Edits to a nanobody directed at DsbE

The target is the thiol:disulfide interchange protein DsbE from Gammaproteobacteria.

Target sequence: MLIFLLIAAALLWQLARNAQGDDPTNLESALTGKPVPAFRLESLETPGQYYEAEVLTQGKPVLLNVWATWCPTCRAEHQYLNQLSAQGIRVVGLNYKDDRAKAVAWLKELGNPYALSLSDSDGMLGLDLGVYGAPETFLIDGRGIIRYRHAGDLNARVWESELKPLWDRYSREAAQ

Starting nanobody, numbered sequentially along the chain: EVQLVESGGGLVQAGGSLRLSCVASGISLAGNMLAWYRQPPGNERDWVATIRDDNTYYADSVKGRFTVSRDNAKNTLYLQMNSLEPEDTATYYCWDLFYAIWGQGTLVTVSS

The two are predicted to dock like this:
Amino acid sequence: MLIFLLIAAALLWQLARNAQGDDPTNLESALTGKPVPAFRLESLETPGQYYEAEVLTQGKPVLLNVWATWCPTCRAEHQYLNQLSAQGIRVVGLNYKDDRAKAVAWLKELGNPYALSLSDSDGMLGLDLGVYGAPETFLIDGRGIIRYRHAGDLNARVWESELKPLWDRYSREAAQ
Amino acid sequence: EVQLVESGGGLVQAGGSLRLSCVASGISLAGNMLAWYRQPPGNERDWVATIRDDNTYYADSVKGRFTVSRDNAKNTLYLQMNSLEPEDTATYYCWDLFYAIWGQGTLVTVSS
């Protein structure tokens, strides 16, 4: 009797904490601590050129940003992504279930923050990452391990309070 | 193999100028985001400058003194460093954001 009540109370407490999170867009991914899933995806901007997960496991941290032209919040975050990449932050785009011609035009019109952008037209890598919408940003360390997932737009508050401390940590570890 | 090689470092007096080069082999730099970083002795690497296409960006500490550029025909990234100060002493690295590779670095020493 008492043991079941303690287990039930712990579960209810955990549910209440999750429901009362200060930033519900800061979701802990089940993939945290796991490698980026395998993939082979075409370059968004260079048709016929394919990349595999190694582009995310190059010995340095990287942001993987899931975006699409049908995503209004992706437009809202775009200029902040431009600012981050201008400062040498490596950002790889995952163009999620989108029209290629529209995606290319978007980057030409609004600026291109991505070191490279991958076409996930079928959404298979997004599915393997647990993504069902955009935007989302994953922080991936130099060994290709997912360290943080942010659902929602990326902005100065999210960067400074949530991502930058981890980015700085994994940048220092990569240098060692 | 894919490789970035920096050159042009050396000893220079305060107020002097140097031009650093970063030559790529095995890849084309055209279209890539490229950056310069520096690592002062005993410190972490600091961002210096970035170039993408015709757009350039600079850290506040070097703005107005340093100019980043590239020559796609020579597959080379440049950093023109003017009005050098002793605090500019560091190992300078080029960084290709597309391939996520560093060069091996070139040492710049600015004497007072």

All structures and binding effects described here are predicted by computation, not measured at the bench.

The first candidate carries Y99H in the binder's CDR3, and computed binding goes up relative to the starting design. Tyrosine and histidine both only graze the target's Q58, so the contacts do not explain the gain. This candidate becomes the reference, the best design so far and the basis for further edits.

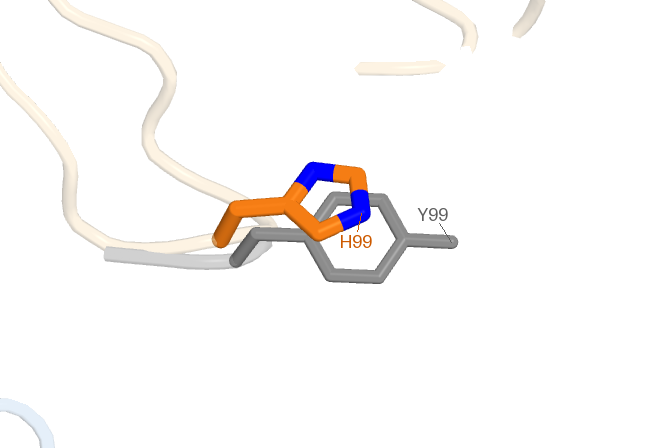
Y99H, with the old side chain in gray and the new in orange; target residues, blue in these views, are too distant to appear here. Dashes in these pictures mark polar contacts in a single prediction; the text follows the consensus of the predictions, so the two can differ.

With R52P/H99W, the binder is far less likely to bind, by the model. In the reference, R52 of CDR2 lies against the target's N112 and hydrogen-bonds to the backbone of N112 and Y114, whereas H99 is peripheral. The candidate cannot be placed reliably. Proline has no hydrogen-bond donor, which makes it the likelier cause, though the two edits are not separated.

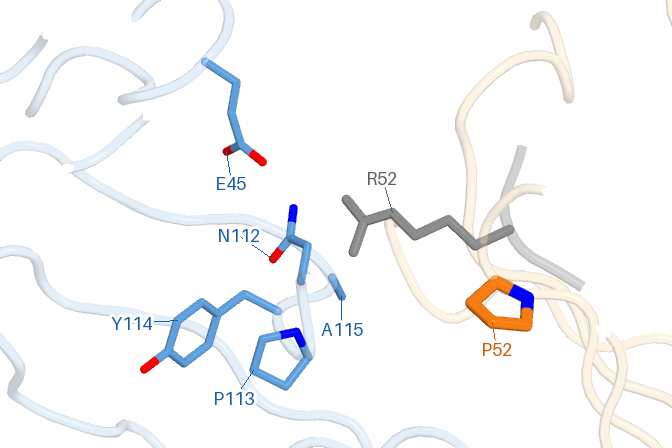
R52P beside target residues N112, P113 and Y114.

Y57L/L97M sends computed binding sharply down. The binder's Y57, in CDR2, rests on the target's A86, while L97, in CDR3, meets the target's G88 and makes a backbone hydrogen bond to R90. Both replacements are hydrophobic, yet no dependable complex emerges. Shape may matter here, but either edit could be responsible.

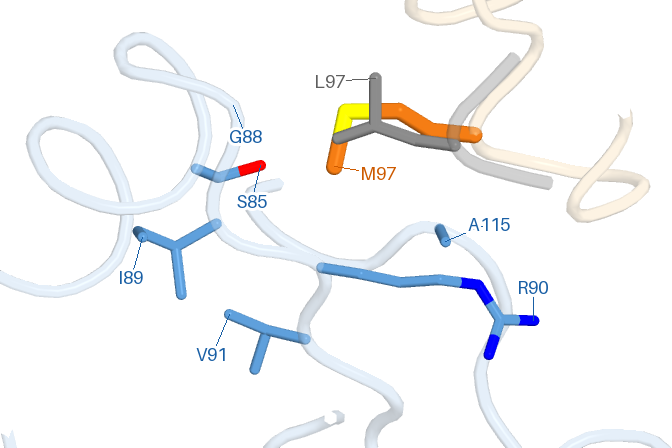
L97M near target residues G88, I89, R90 and A115.

T50S/H99Y is expected to be a stronger binder and becomes the reference. In CDR2, serine keeps threonine's contact with the target's A86 and the hydrogen bond to its backbone. The restored Y99 has no lasting contact. Elsewhere, binder M33 gains contact with target A86, Y57 with N82, and F98 with A115, while binder Y37 and W95 lose their interactions with target G88, and W95 also leaves K60.

This candidate differs from the starting design only by T50S, so that edit accounts for its advantage over the start. Removing threonine's methyl group may let the binder settle differently around the target's A86 while retaining the hydroxyl.

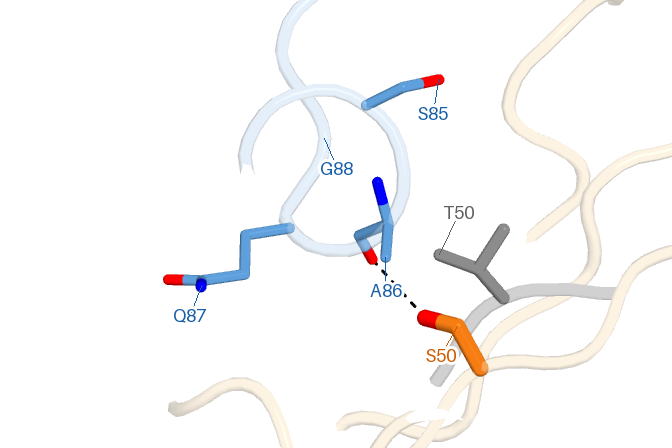
T50S beside target residues S85, A86 and Q87.

F98Y, in CDR3, leaves computed binding about the same. Phenylalanine sits against the target's A115, whereas tyrosine only brushes that residue and the target's Y51 and R90. The added hydroxyl finds no steady partner and seems to offer nothing, and the reference keeps F98.

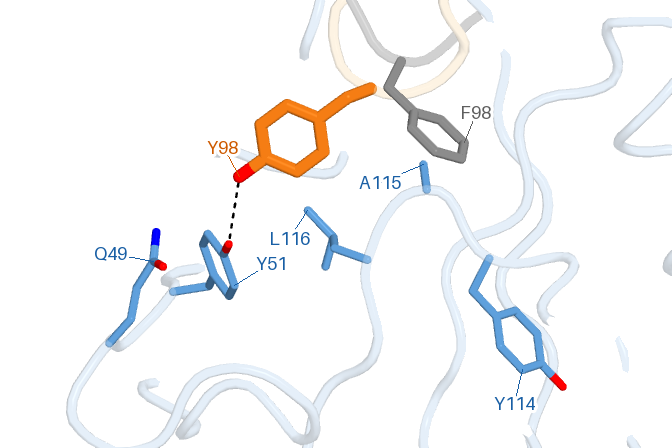
F98Y with target residues Y51, Y114, A115 and L116.

The Y57Q candidate is expected to be a much weaker binder. The tyrosine of the reference covers N82 and A86 on a target helix, and with glutamine the binding arrangement becomes uncertain. A flexible amide is probably a poor substitute for a broad, rigid ring lying across these residues.

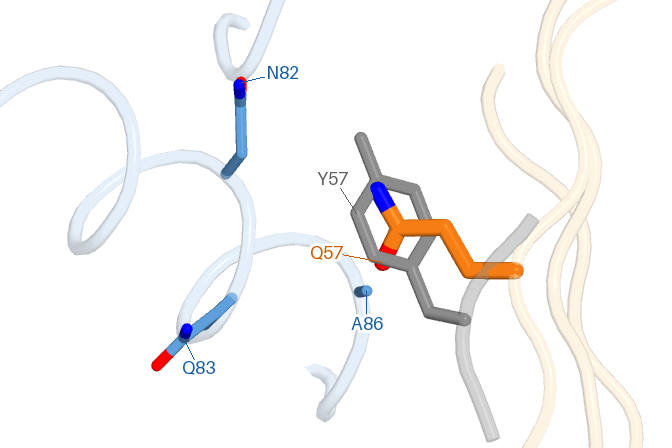
Y57Q near target residues N82, Q83 and A86.

Computed binding falls steeply with S50G. Serine touches the target's A86 and hydrogen-bonds to its backbone, but glycine has no side chain for either task, and the model finds no convincing placement. The earlier benefit of a smaller residue therefore seems to depend on keeping the hydroxyl, although glycine may also loosen the binder's own backbone.

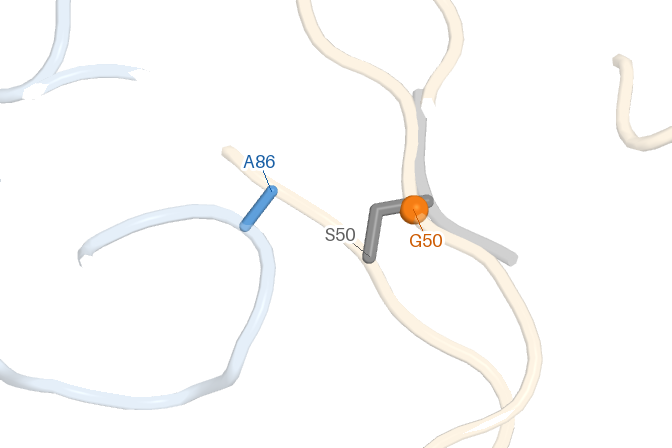
S50G next to target residue A86.

L97Q makes the nanobody far less likely to bind, by the model. Leucine lies against the target's G88, where the lack of a side chain lets a neighbor approach the backbone closely. With glutamine, no reliable complex forms. Covering a polar amide without supplying hydrogen-bond partners is costly, which may be part of the difficulty.

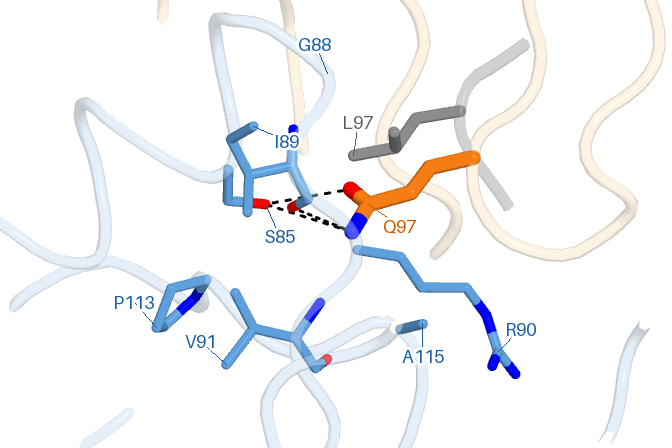
L97Q among target residues S85, G88, R90 and A115.

For M33F/R52Q, computed binding goes down by a wide margin. The binder's M33, in CDR1, normally fits against the target's S85 and A86, and R52 holds the backbone of the nearby target loop. The candidate has no well-defined position on the target. A rigid ring could crowd the helix, and glutamine could fall short of the loop, but their effects cannot be told apart.

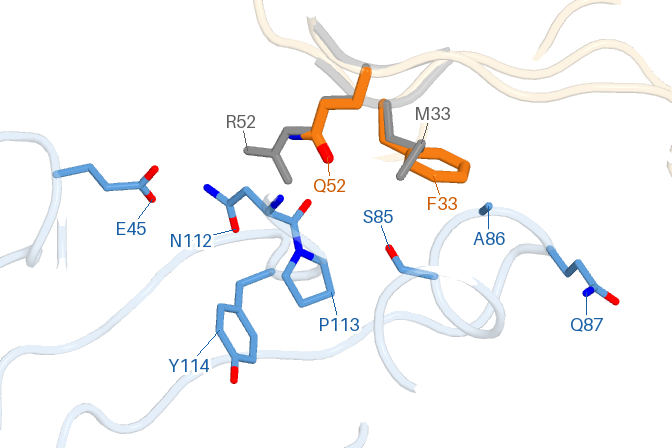
M33F/R52Q laid onto the reference pose, with target residues S85, A86, N112 and Y114.

M33H/F98M is expected to bind much more weakly than the reference. It puts a polar ring in place of the methionine at the target's S85 and A86, and a flexible chain in place of the phenylalanine at the target's A115. The resulting complex is too uncertain to interpret. Both edits to M33 have had a companion, so its own tolerance remains unknown.

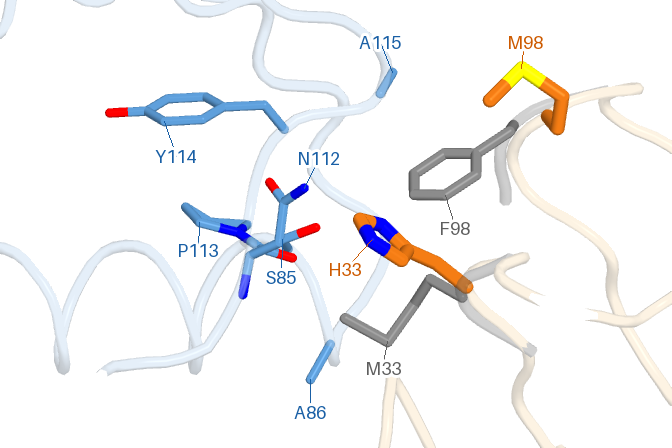
M33H/F98M superimposed on the reference pose, with target residues S85, A86 and A115.

With R52N alone, computed binding drops heavily, and the binder cannot be positioned with confidence. Asparagine can donate hydrogen bonds, but it is neutral and much shorter than arginine. It probably cannot span the distance to the backbone of the target's N112 and Y114.

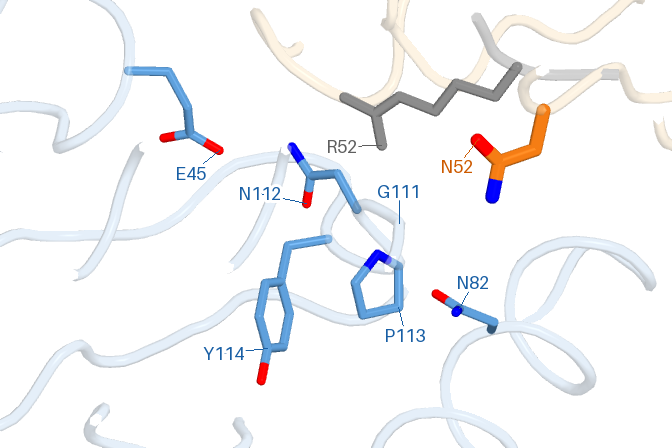
R52N near target residues G111, N112, P113 and Y114.

R52K also gives a candidate far less likely to bind, by the model. Lysine still touches the target's N112 and hydrogen-bonds to the backbone of Y114, but the bond to the N112 backbone is gone. Binder F98 gains a backbone hydrogen bond to target R90 and a contact with L116, without making up the loss. Positive charge appears insufficient: arginine's flat guanidinium group can bridge two backbone sites, while lysine's amine holds only one here.

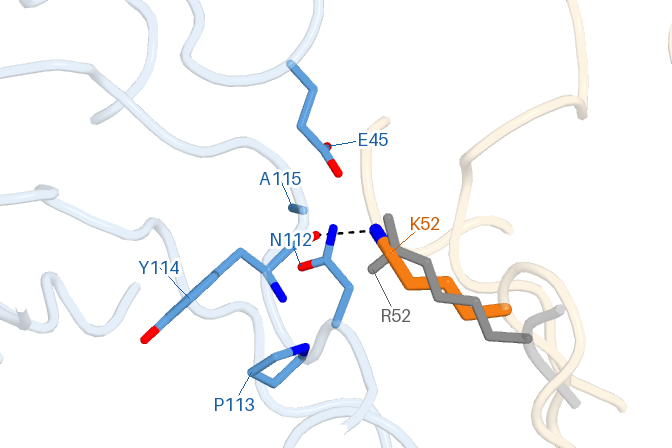
R52K beside target residues N112, P113 and Y114.

The CDR2 pair N55S/Y57L is expected to be a far weaker binder, and its placement is unreliable. The binder's N55 only skims the target's G111, whereas Y57 covers the target's N82 and A86. Loss of the ring is the more plausible cause, in keeping with Y57Q, though an effect of N55S on the loop's shape cannot be excluded.

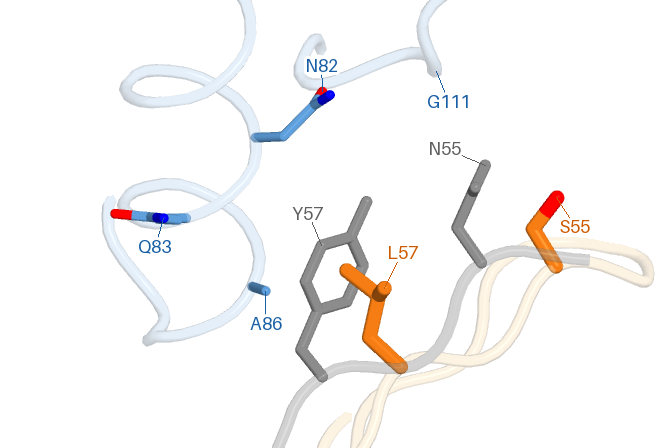
N55S/Y57L with target residues N82, A86 and G111.

Y57H/L97V brings computed binding far down and yields no trustworthy complex. Histidine offers a smaller, more polar ring to the target's N82 and A86, and valine offers less reach toward the target's G88. Both could leave gaps, and neither can be singled out.

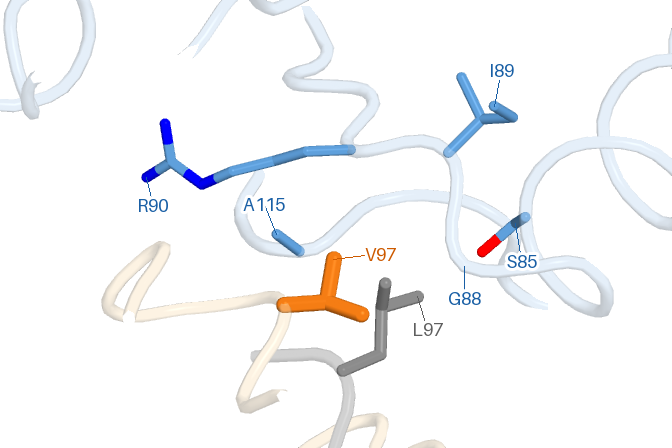
L97V near target residues S85, G88, R90 and A115.

Y57W/L97I is much less likely to bind, by the model. Tryptophan retains the contacts with the target's N82 and A86, and isoleucine keeps the one with the target's G88 while adding R90. The contacts do not explain the decline: touching the same residues need not mean fitting them equally well.

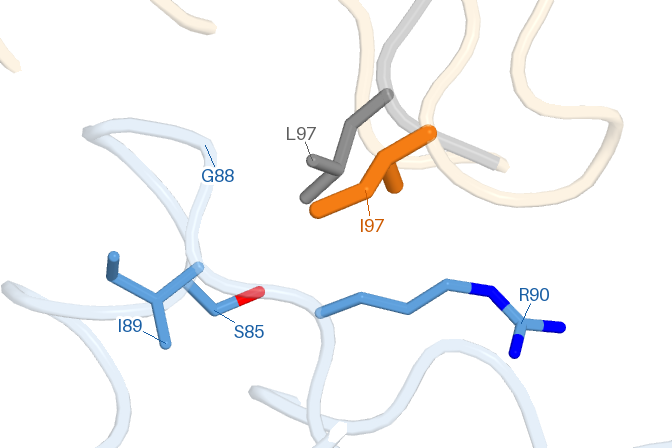
L97I beside target residues S85, G88, I89 and R90.

F98I is expected to be a stronger binder and is carried forward as the reference. Where phenylalanine rests on the target's A115, isoleucine makes only glancing contact, so the gain does not come from any evident new interaction of its own. A smaller, branched side chain may let CDR3 sit more comfortably; in this design, the neighboring L97 lies against the target's A115.

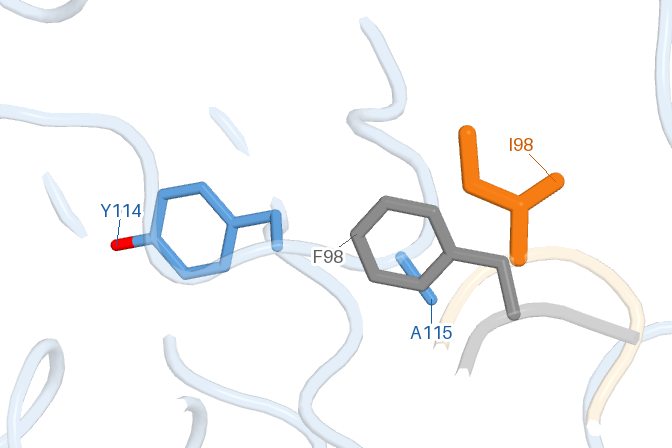
F98I near target residues Y114 and A115.

When L97I is made alone on this reference, computed binding goes down sharply. Isoleucine keeps the contact with the target's A115 and adds R90, and binder Y37 gains a hydrogen bond to the backbone of target G88. These additions do not account for the outcome. Isoleucine branches closer to the backbone than leucine, which may strain the fit or alter the loop.

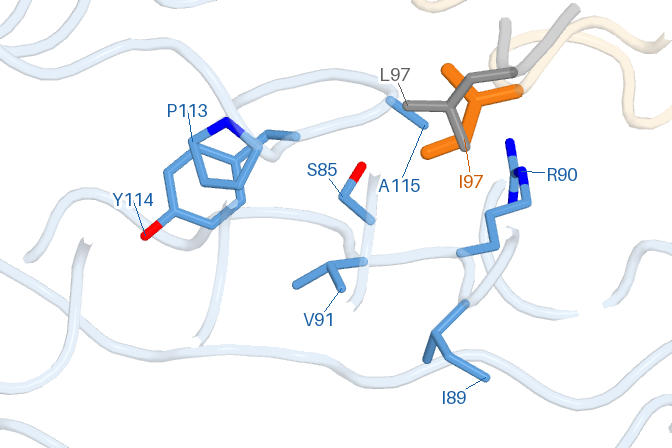
L97I with target residues S85, R90, P113 and A115.

The best design overall is the F98I candidate, which differs from the start by T50S/F98I. It is expected to be a much stronger binder than the starting nanobody, and its interface is predicted with confidence.

Final sequence: EVQLVESGGGLVQAGGSLRLSCVASGISLAGNMLAWYRQPPGNERDWVASIRDDNTYYADSVKGRFTVSRDNAKNTLYLQMNSLEPEDTATYYCWDLIYAIWGQGTLVTVSS

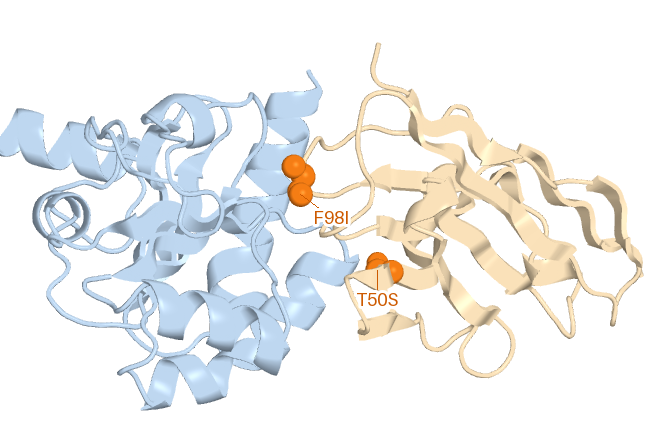
The final complex, with the target in pale blue, the binder in pale orange, and the side chains changed by T50S/F98I as orange spheres.

The predictions favor a binder that fits closely around the target's helical residues N82, S85, A86 and Q87 and hydrogen-bonds to exposed backbone. Target A86 is central, touched by binder M33, W47, S50 and Y57. From the framework, W47 and Y37 bond to the backbone of target A86 and Q87, respectively, and W95 of CDR3 covers target G88; these three residues were never edited. Position 50 does best with serine's small, hydroxyl-bearing side chain, and position 57 with tyrosine's ring.

Along the target's N112 to A115 loop, the predictions favor arginine at binder position 52 for its two backbone hydrogen bonds, and leucine at 97 against target A115. Positions 98 and 99 are more tolerant, with isoleucine preferred at 98. The edits to avoid are glycine at 50, lysine or asparagine at 52, glutamine at 57, and glutamine or isoleucine at 97. M33 is prudently kept, although it was changed only in pairs. At the core of this interface, neither similar chemistry nor additional contacts is enough to preserve computed binding.